# Tuning a minibinder against a bacterial SGNH esterase

The target is a bacterial SGNH hydrolase-type esterase domain-containing protein.

Target sequence: MERVRSLLASKTPVKWLFYGDSITHGALHTFGQRDYTQLFTERVRYEMGRCNDLILNSAISGNSTEHLLSGFDWRAGEFRPHAAFLMIGMNDCSTTRTPRIDPDAFRKNLNQLADRFAAMNTVTVLQTTCPILPGGAPDREGTLPLYMEIIRQVARERTLPLIDHYAWWQQQADRHYYWMSNTFHPNGFGHLAFAHYLFRELGIFDAASRTCRLFQP

Starting minibinder: MKLSDYELQYLGQIVKEAYIYLKYHPPDDDKGMDILEKIAKEIQKKGPIEYLVYEQLKHIRKR

Predicted starting complex, target first:
Amino acid sequence: MERVRSLLASKTPVKWLFYGDSITHGALHTFGQRDYTQLFTERVRYEMGRCNDLILNSAISGNSTEHLLSGFDWRAGEFRPHAAFLMIGMNDCSTTRTPRIDPDAFRKNLNQLADRFAAMNTVTVLQTTCPILPGGAPDREGTLPLYMEIIRQVARERTLPLIDHYAWWQQQADRHYYWMSNTFHPNGFGHLAFAHYLFRELGIFDAASRTCRLFQP
Amino acid sequence: MKLSDYELQYLGQIVKEAYIYLKYHPPDDDKGMDILEKIAKEIQKKGPIEYLVYEQLKHIRKR
């Protein structure tokens, strides 16, 4: 985390990538509310005065780690980010999607993504996902915890910064039921929860700032 | 009248937001929340399996 905090303290412009799937893409699930990458942009570029920083959200709904590897050159490589926030695994953990990405393949794909970022001197920040609401995603409910643990293991083994949204959301006394558009896509409140936890972990949460004072049920 | 899958999901979000508002600004009776629960139950019946709007309201009310 110190390398990320050093970038935030730097007097030079920083390029920030958000890479992932529908959870980061936001798409229709926020119903016109800001996604967490837009909240990060407002916090960093406006409220913190870092107006020369560039933020790219190149996440695509439906993606797995294999799609991220396949699309890496255009969606990440051409941008050459100084830091990349990677949130992926919700589609990988599905037992019914084809091709199947089992736990060993998921771990291998995460390590390959981390290798590609490291080759560009990009700080890779791993993130776990939101939890699944019970009953609506039977193909994923039994496997998601293992895939989130694999993210934690890869972060620890490679000494990468980790933002563990999954663990924190589950400790909020079922408040995450307010934060979901459907069983595994956050709504605008959920994206705000991602943003606020991200800000706290990065040391940029400020209770007086507009993004940090938005209504969070 | 028939709502598209998107319209049904959007209506579900509107219902959730109204319900949360009533929880944080409670009126002197429960009629509004009860009406929103009835609407949420119908949305959940008609929506895809991953759309759990009624269950979400029940969790919100319990807290």

All structures and binding effects here are computed predictions, and it would take experiments to confirm them.

## The helices and the binder's tail

As far as binding the target goes, Q9E/R63I is predicted to be highly beneficial. On binder helix 1, E9 keeps the glutamine's contact with target F31 and adds hydrogen bonds to target H29 and S181. At the binder's tail, I63 rests against target D174, giving up the arginine's hydrogen bonds to target A173 and Y178 but removing a positive charge from beside target R175. Binder I49 also settles against target G136 and P138, and binder H59 hydrogen-bonds to target D174.

The new bonds and the relief of repulsion may both help, though their shares cannot be separated. This mutant becomes the current lead.

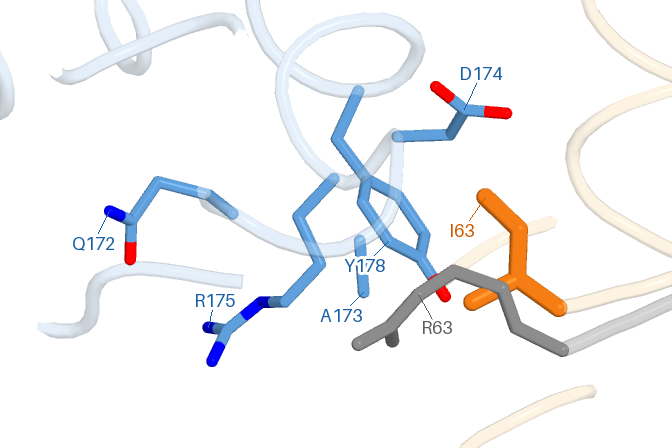
R63I, with the old side chain in gray, the new one in orange, and target residues including D174, R175 and Y178 in blue. In every panel, a dashed line is a polar contact in that particular model; only those that persist from model to model count as bonds in the text.

The computed outcome of Q56Y is a loss of binding. On helix 3, binder Q56 hydrogen-bonds to the backbone of target Y177 and M180. Tyrosine packs more widely and bonds to target P134 and T183 instead, which seems a poor exchange for an amide suited to that stretch of backbone. The current lead keeps Q56.

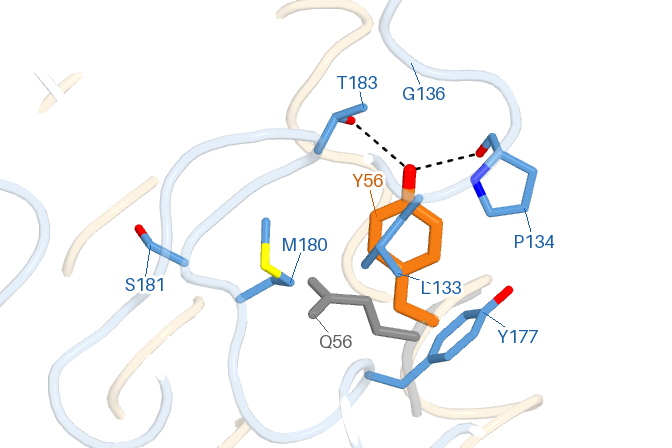
Q56Y among target L133, P134, Y177, M180 and T183.

The binder carrying Q56Y/H59L is expected to underperform the current lead by a wide margin, and is dropped. It removes both the glutamine and the histidine that bonded to target D174. No reliable bound arrangement emerges, so the new contacts are unknown, but losing H59 appears to compound the cost of Q56Y.

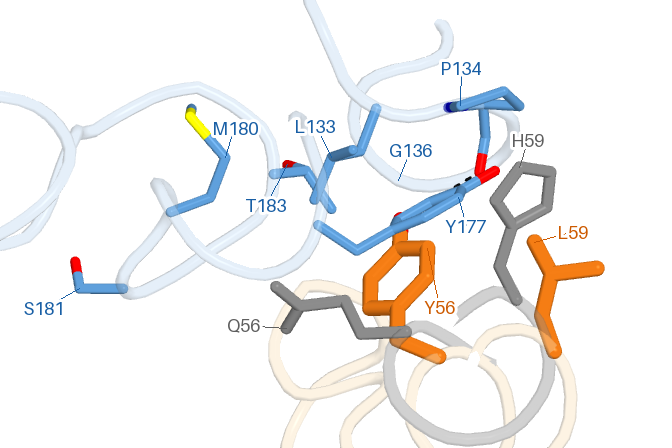
Q56Y/H59L with target L133, Y177, M180 and T183.

## The loop before helix 3 and its neighbors

In the I49P variant, binding is predicted to be weaker than in the current lead. Isoleucine in this binder loop lies against target G136 and P138, while proline only grazes G136. Farther off, binder E9 loses its bonds to target H29 and S181. Proline's short reach and constrained backbone may both matter, and I49 stays.

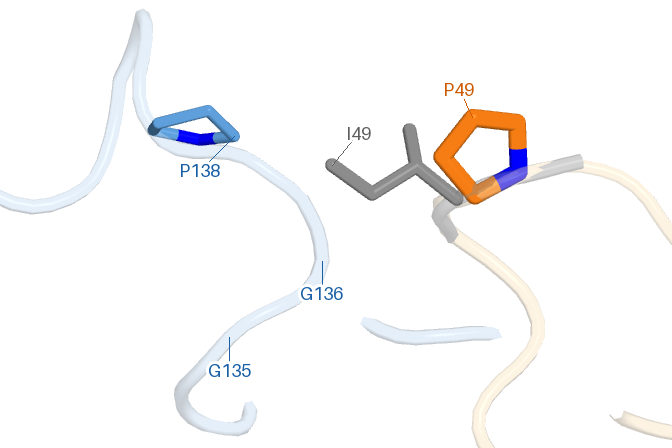
I49P beside target G135, G136 and P138.

Taken on its own, L52I appears binding-neutral in the model. Leucine at this helix 3 position contacts target G135, G136 and T183; isoleucine keeps T183 and trades the glycines for target L133. One similarly sized hydrophobe seems to serve as well as the other, and the current lead is unchanged.

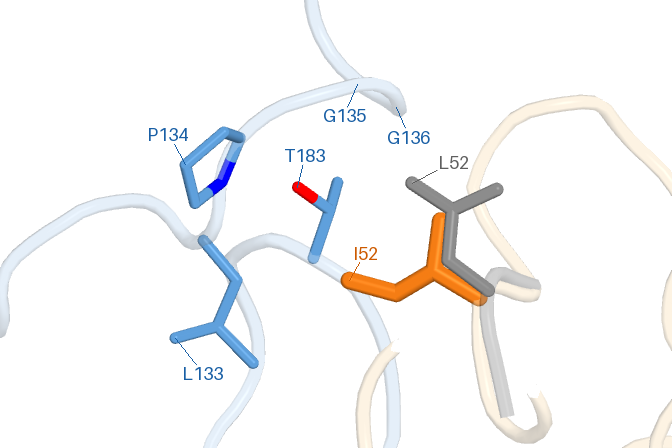
L52I near target L133, G135, G136 and T183.

For binding, Y10M/L52G is predicted to be detrimental, and it is not kept. Methionine on helix 1 preserves the tyrosine's contact with target F31, but glycine leaves only a trace of contact with target T183. Binder Q56 also loses its bonds to the target backbone. Lost packing and a more flexible helix 3 are plausible causes, although Y10M may contribute.

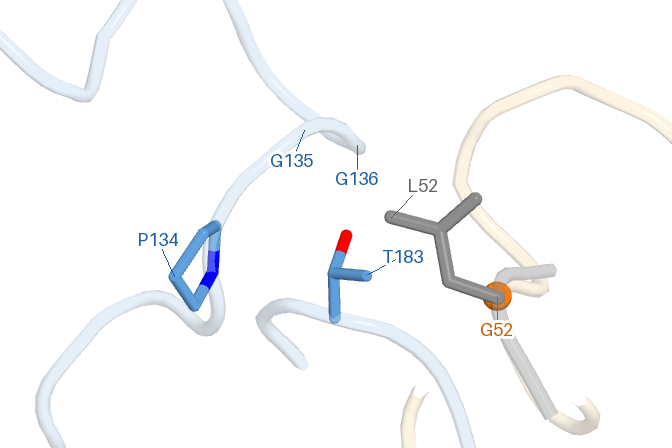
L52G opposite target G135, G136 and T183.

The modeled result of Y6F/Q56M is a large loss of binding, so the current lead stands. On helix 1, F6 retains the tyrosine's contact with target L28 but loses target F31. Binder M56 fits against target L133, Y177, N182 and T183 without reproducing the glutamine's hydrogen bonds. As with Q56Y, extra packing seems not to replace those bonds, though Y6F could share the blame.

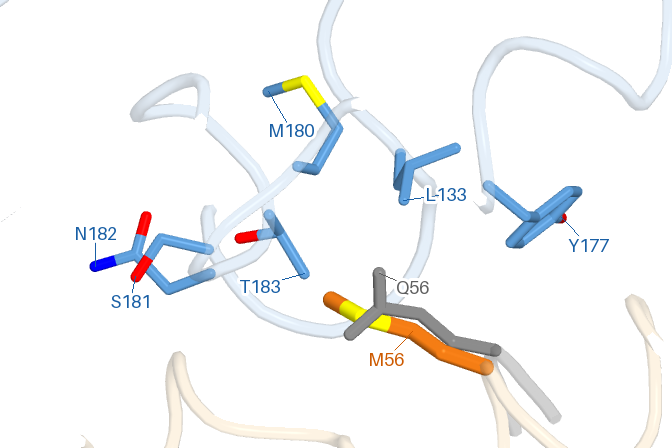
Q56M among target L133, Y177, M180, N182 and T183.

With I49D, the binder is expected to fall short of the current lead. Aspartate scarcely reaches target G136 and loses target P138, while binder H59 parts from target D174. A short, charged side chain is probably a poor cover for a glycine and proline surface, and I49 is retained.

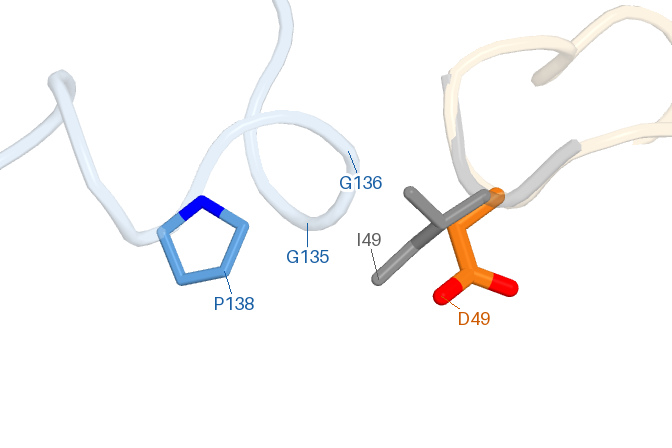
I49D beside target G135, G136 and P138.

## Along helices 1 and 3

In the K16L variant, predicted binding is stronger than in the current lead. Lysine on helix 1 hydrogen-bonded to the backbone of target M180 and S181, whereas leucine only brushes target Y177, Y178, M180 and N187. Elsewhere, binder E9 gains a bond to target N182, binder E50 and L52 pick up target T183 and L133 respectively, and binder H59 lets go of target D174.

Leucine's own light contacts hardly explain the gain. Perhaps partly burying the lysine's charge cost more than its bonds repaid. This mutant is now the current lead.

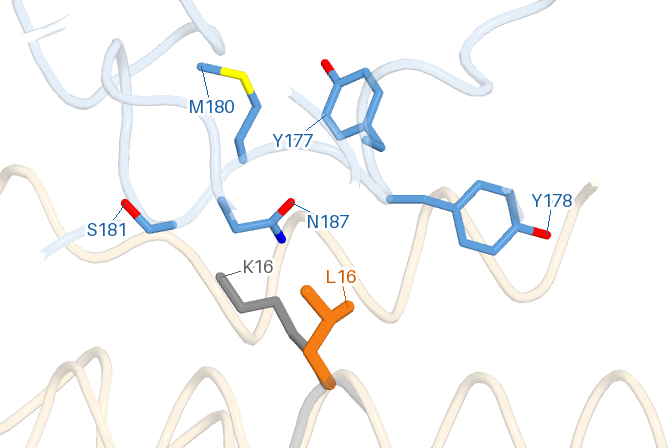
K16L near target Y177, Y178, M180, S181 and N187.

Taken as a pair, Q13F/I63K appears to disfavor binding in the model, and is set aside. On helix 1, phenylalanine adds contacts with target Q33 and F189 but forfeits the glutamine's hydrogen bond to target N187. Binder K63 swaps packing against target D174 for a bond to the backbone of target A173, and returns a positive charge to the region of target R175. Either the lost bond or the charge could be responsible.

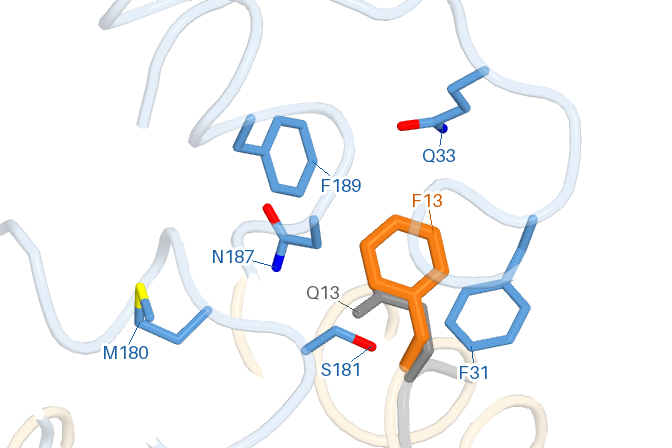
Q13F among target F31, Q33, N187 and F189.

Where binding is concerned, E55I/Q56I is predicted to be severely detrimental and goes no further. Binder E55 only skimmed target Y177, so losing Q56's bonds to the target backbone is the likelier cause. The complex is too uncertain to say where either isoleucine sits.

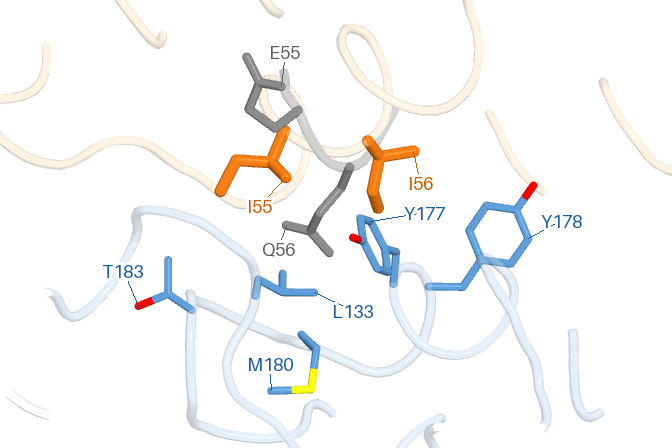
E55I/Q56I with target L133, Y177, Y178 and M180.

The expected outcome of E17N/H59Y is a loss of binding. On helix 1, the shorter asparagine gives up most of the glutamate's contact with target F189. On helix 3, tyrosine keeps the histidine's contact with target Y177 and adds target D174, while binder Q13 gains bonds to the target backbone. These mixed changes offer no clear explanation, and neither substitution is kept.

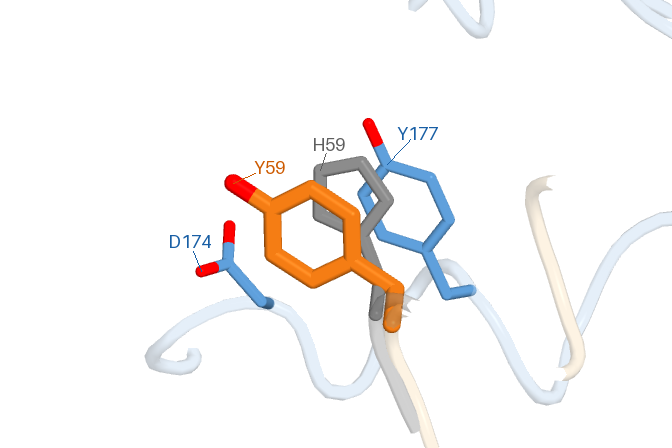
H59Y next to target D174 and Y177.

## The periphery and the start of helix 3

The binder carrying K2E/K46Q roughly matches the current lead in computed binding. Position 2, near the N-terminus, and position 46, on helix 2, make no lasting contact with the target before or after, which probably explains why their charges matter little. The current lead stays as it is.

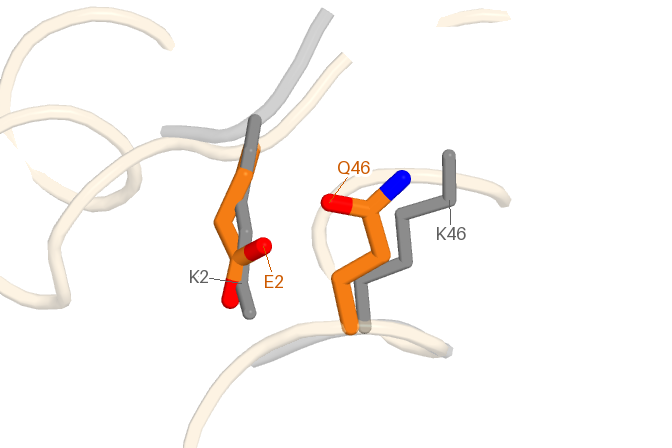
K2E/K46Q, with no target residue close enough to draw.

In the Y51F/E55D variant, binding is predicted to be stronger than in the current lead. Either ring at loop position 51 makes only glancing contact with target N182, and shortening binder residue 55 ends its faint contact with target Y177. Binder H59 regains its hydrogen bond to target D174, while binder Q56 loses packing against target Y177. The benefit may be indirect and cannot be assigned to either substitution. Both are carried into the new current lead.

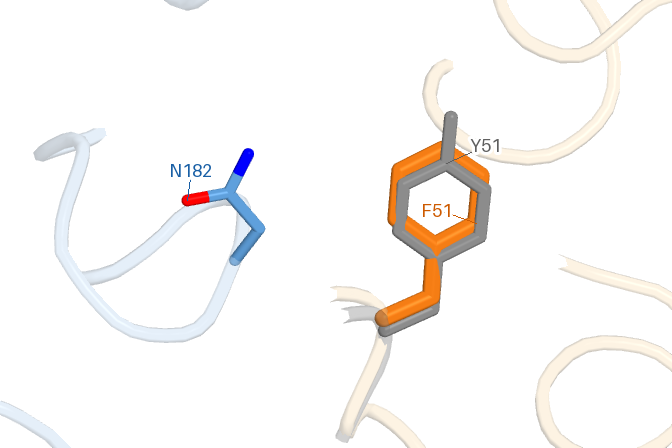
Y51F beside target N182.

Taken together, L16I/Q56V appears to strongly disfavor binding in the model, and is discarded. Of the leucine's light contacts, binder I16 keeps only target M180. Binder V56 leans on target Y177 but cannot make the glutamine's hydrogen bonds, and binder Y6, I49 and L52 all shed contacts. This fits an anchoring role for Q56, though placing beta-branched residues in both helices could also hurt.

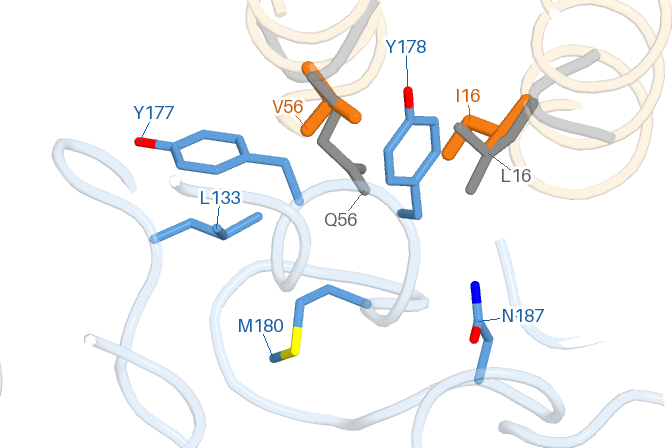
L16I/Q56V with target L133, Y177, Y178, M180 and N187.

In terms of predicted binding, I49K/E50F is very detrimental and is not adopted. Binder I49 covered target G136 and P138, while binder E50 lay against target N182 and T183 and formed a backbone-to-backbone hydrogen bond with the latter. Neither replacement holds a steady contact, and binder E9 loses its hydrogen bonds too. Releasing this loop seems to shift how the whole binder sits.

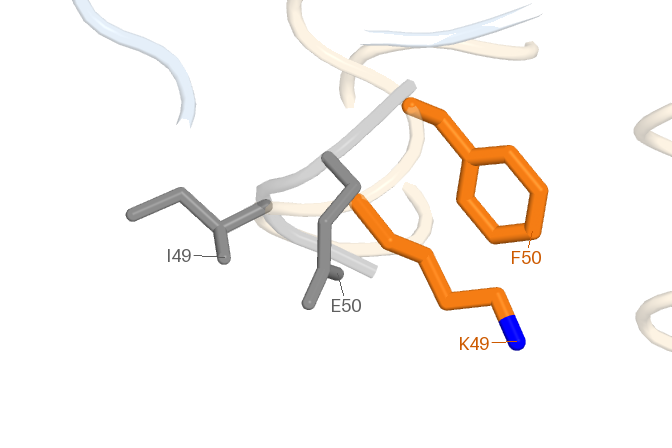
I49K/E50F, with the old binder laid onto the new pose and no target residue close enough to draw.

The computed outcome of E17M/L52M is a steep loss of binding, leaving the current lead in place. Binder M17 still meets target F189, though nearby binder I20 loses target F215. Binder M52 keeps none of the leucine's contacts with target L133, G136 and T183. Position 52 is therefore the more obvious suspect, but neither substitution is tested alone.

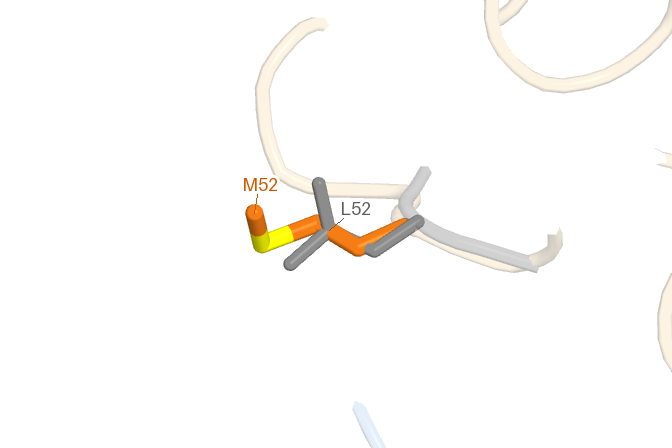
L52M, with the old binder overlaid on the new pose and no target residue within drawing range.

With I49Q/L52Q, the binder is expected to perform about as well as the current lead, and does not replace it. Binder Q49 preserves the contacts with target G136 and P138 and adds a hydrogen bond to the backbone of target G135. Binder Q52 keeps target G136 and T183, exchanging target L133 for G135. Maintaining contact here seems to matter more than being hydrophobic.

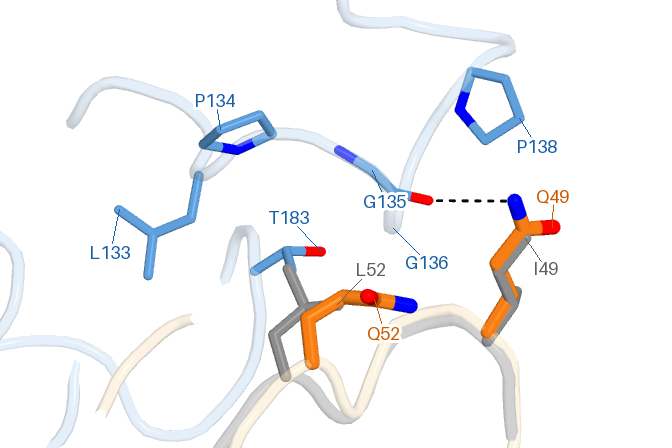
I49Q/L52Q along target L133, G135, G136, P138 and T183.

## The interface as a whole

The best design carries Q9E/K16L/Y51F/E55D/R63I. It is predicted to bind far better than the starting minibinder, and its interface is modeled with confidence.

Final sequence: MKLSDYELEYLGQIVLEAYIYLKYHPPDDDKGMDILEKIAKEIQKKGPIEFLVYDQLKHIRKI

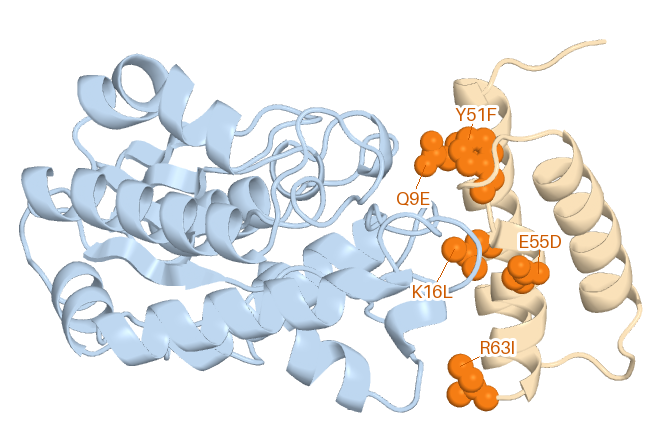
The final complex, with the target in pale blue, the binder in pale orange, and side chains that differ from the start as orange spheres.

Most consistently, the predictions favor glutamine at binder position 56, hydrogen-bonded to the backbone of target Y177 and M180. Every mutant replacing it fares worse, although only Q56Y isolates the position. They also favor side chains at binder positions 49 and 52 that stay against target G136, P138 and T183: isoleucine at 49 with leucine or isoleucine at 52, or glutamine at both. Between them, binder E50 pairs its backbone with target T183.

On helix 1, the favored design offers polar E9 to target H29, S181 and N182, and polar Q13 to target N187, with leucine preferred over lysine at position 16. Binder Y6 and Y10 cover target F31, while binder I20 and Y24, never varied, cover target F215 and P217. At the other end of the binder, H59 and an uncharged I63 meet target D174.

The predictions argue against aromatic or aliphatic replacements for binder Q56, and against proline or aspartate at 49. More tentatively, since the evidence comes from paired substitutions, they discourage glycine or methionine at 52, lysine at 49, phenylalanine at 13 or 50, and a positive tail near target R175.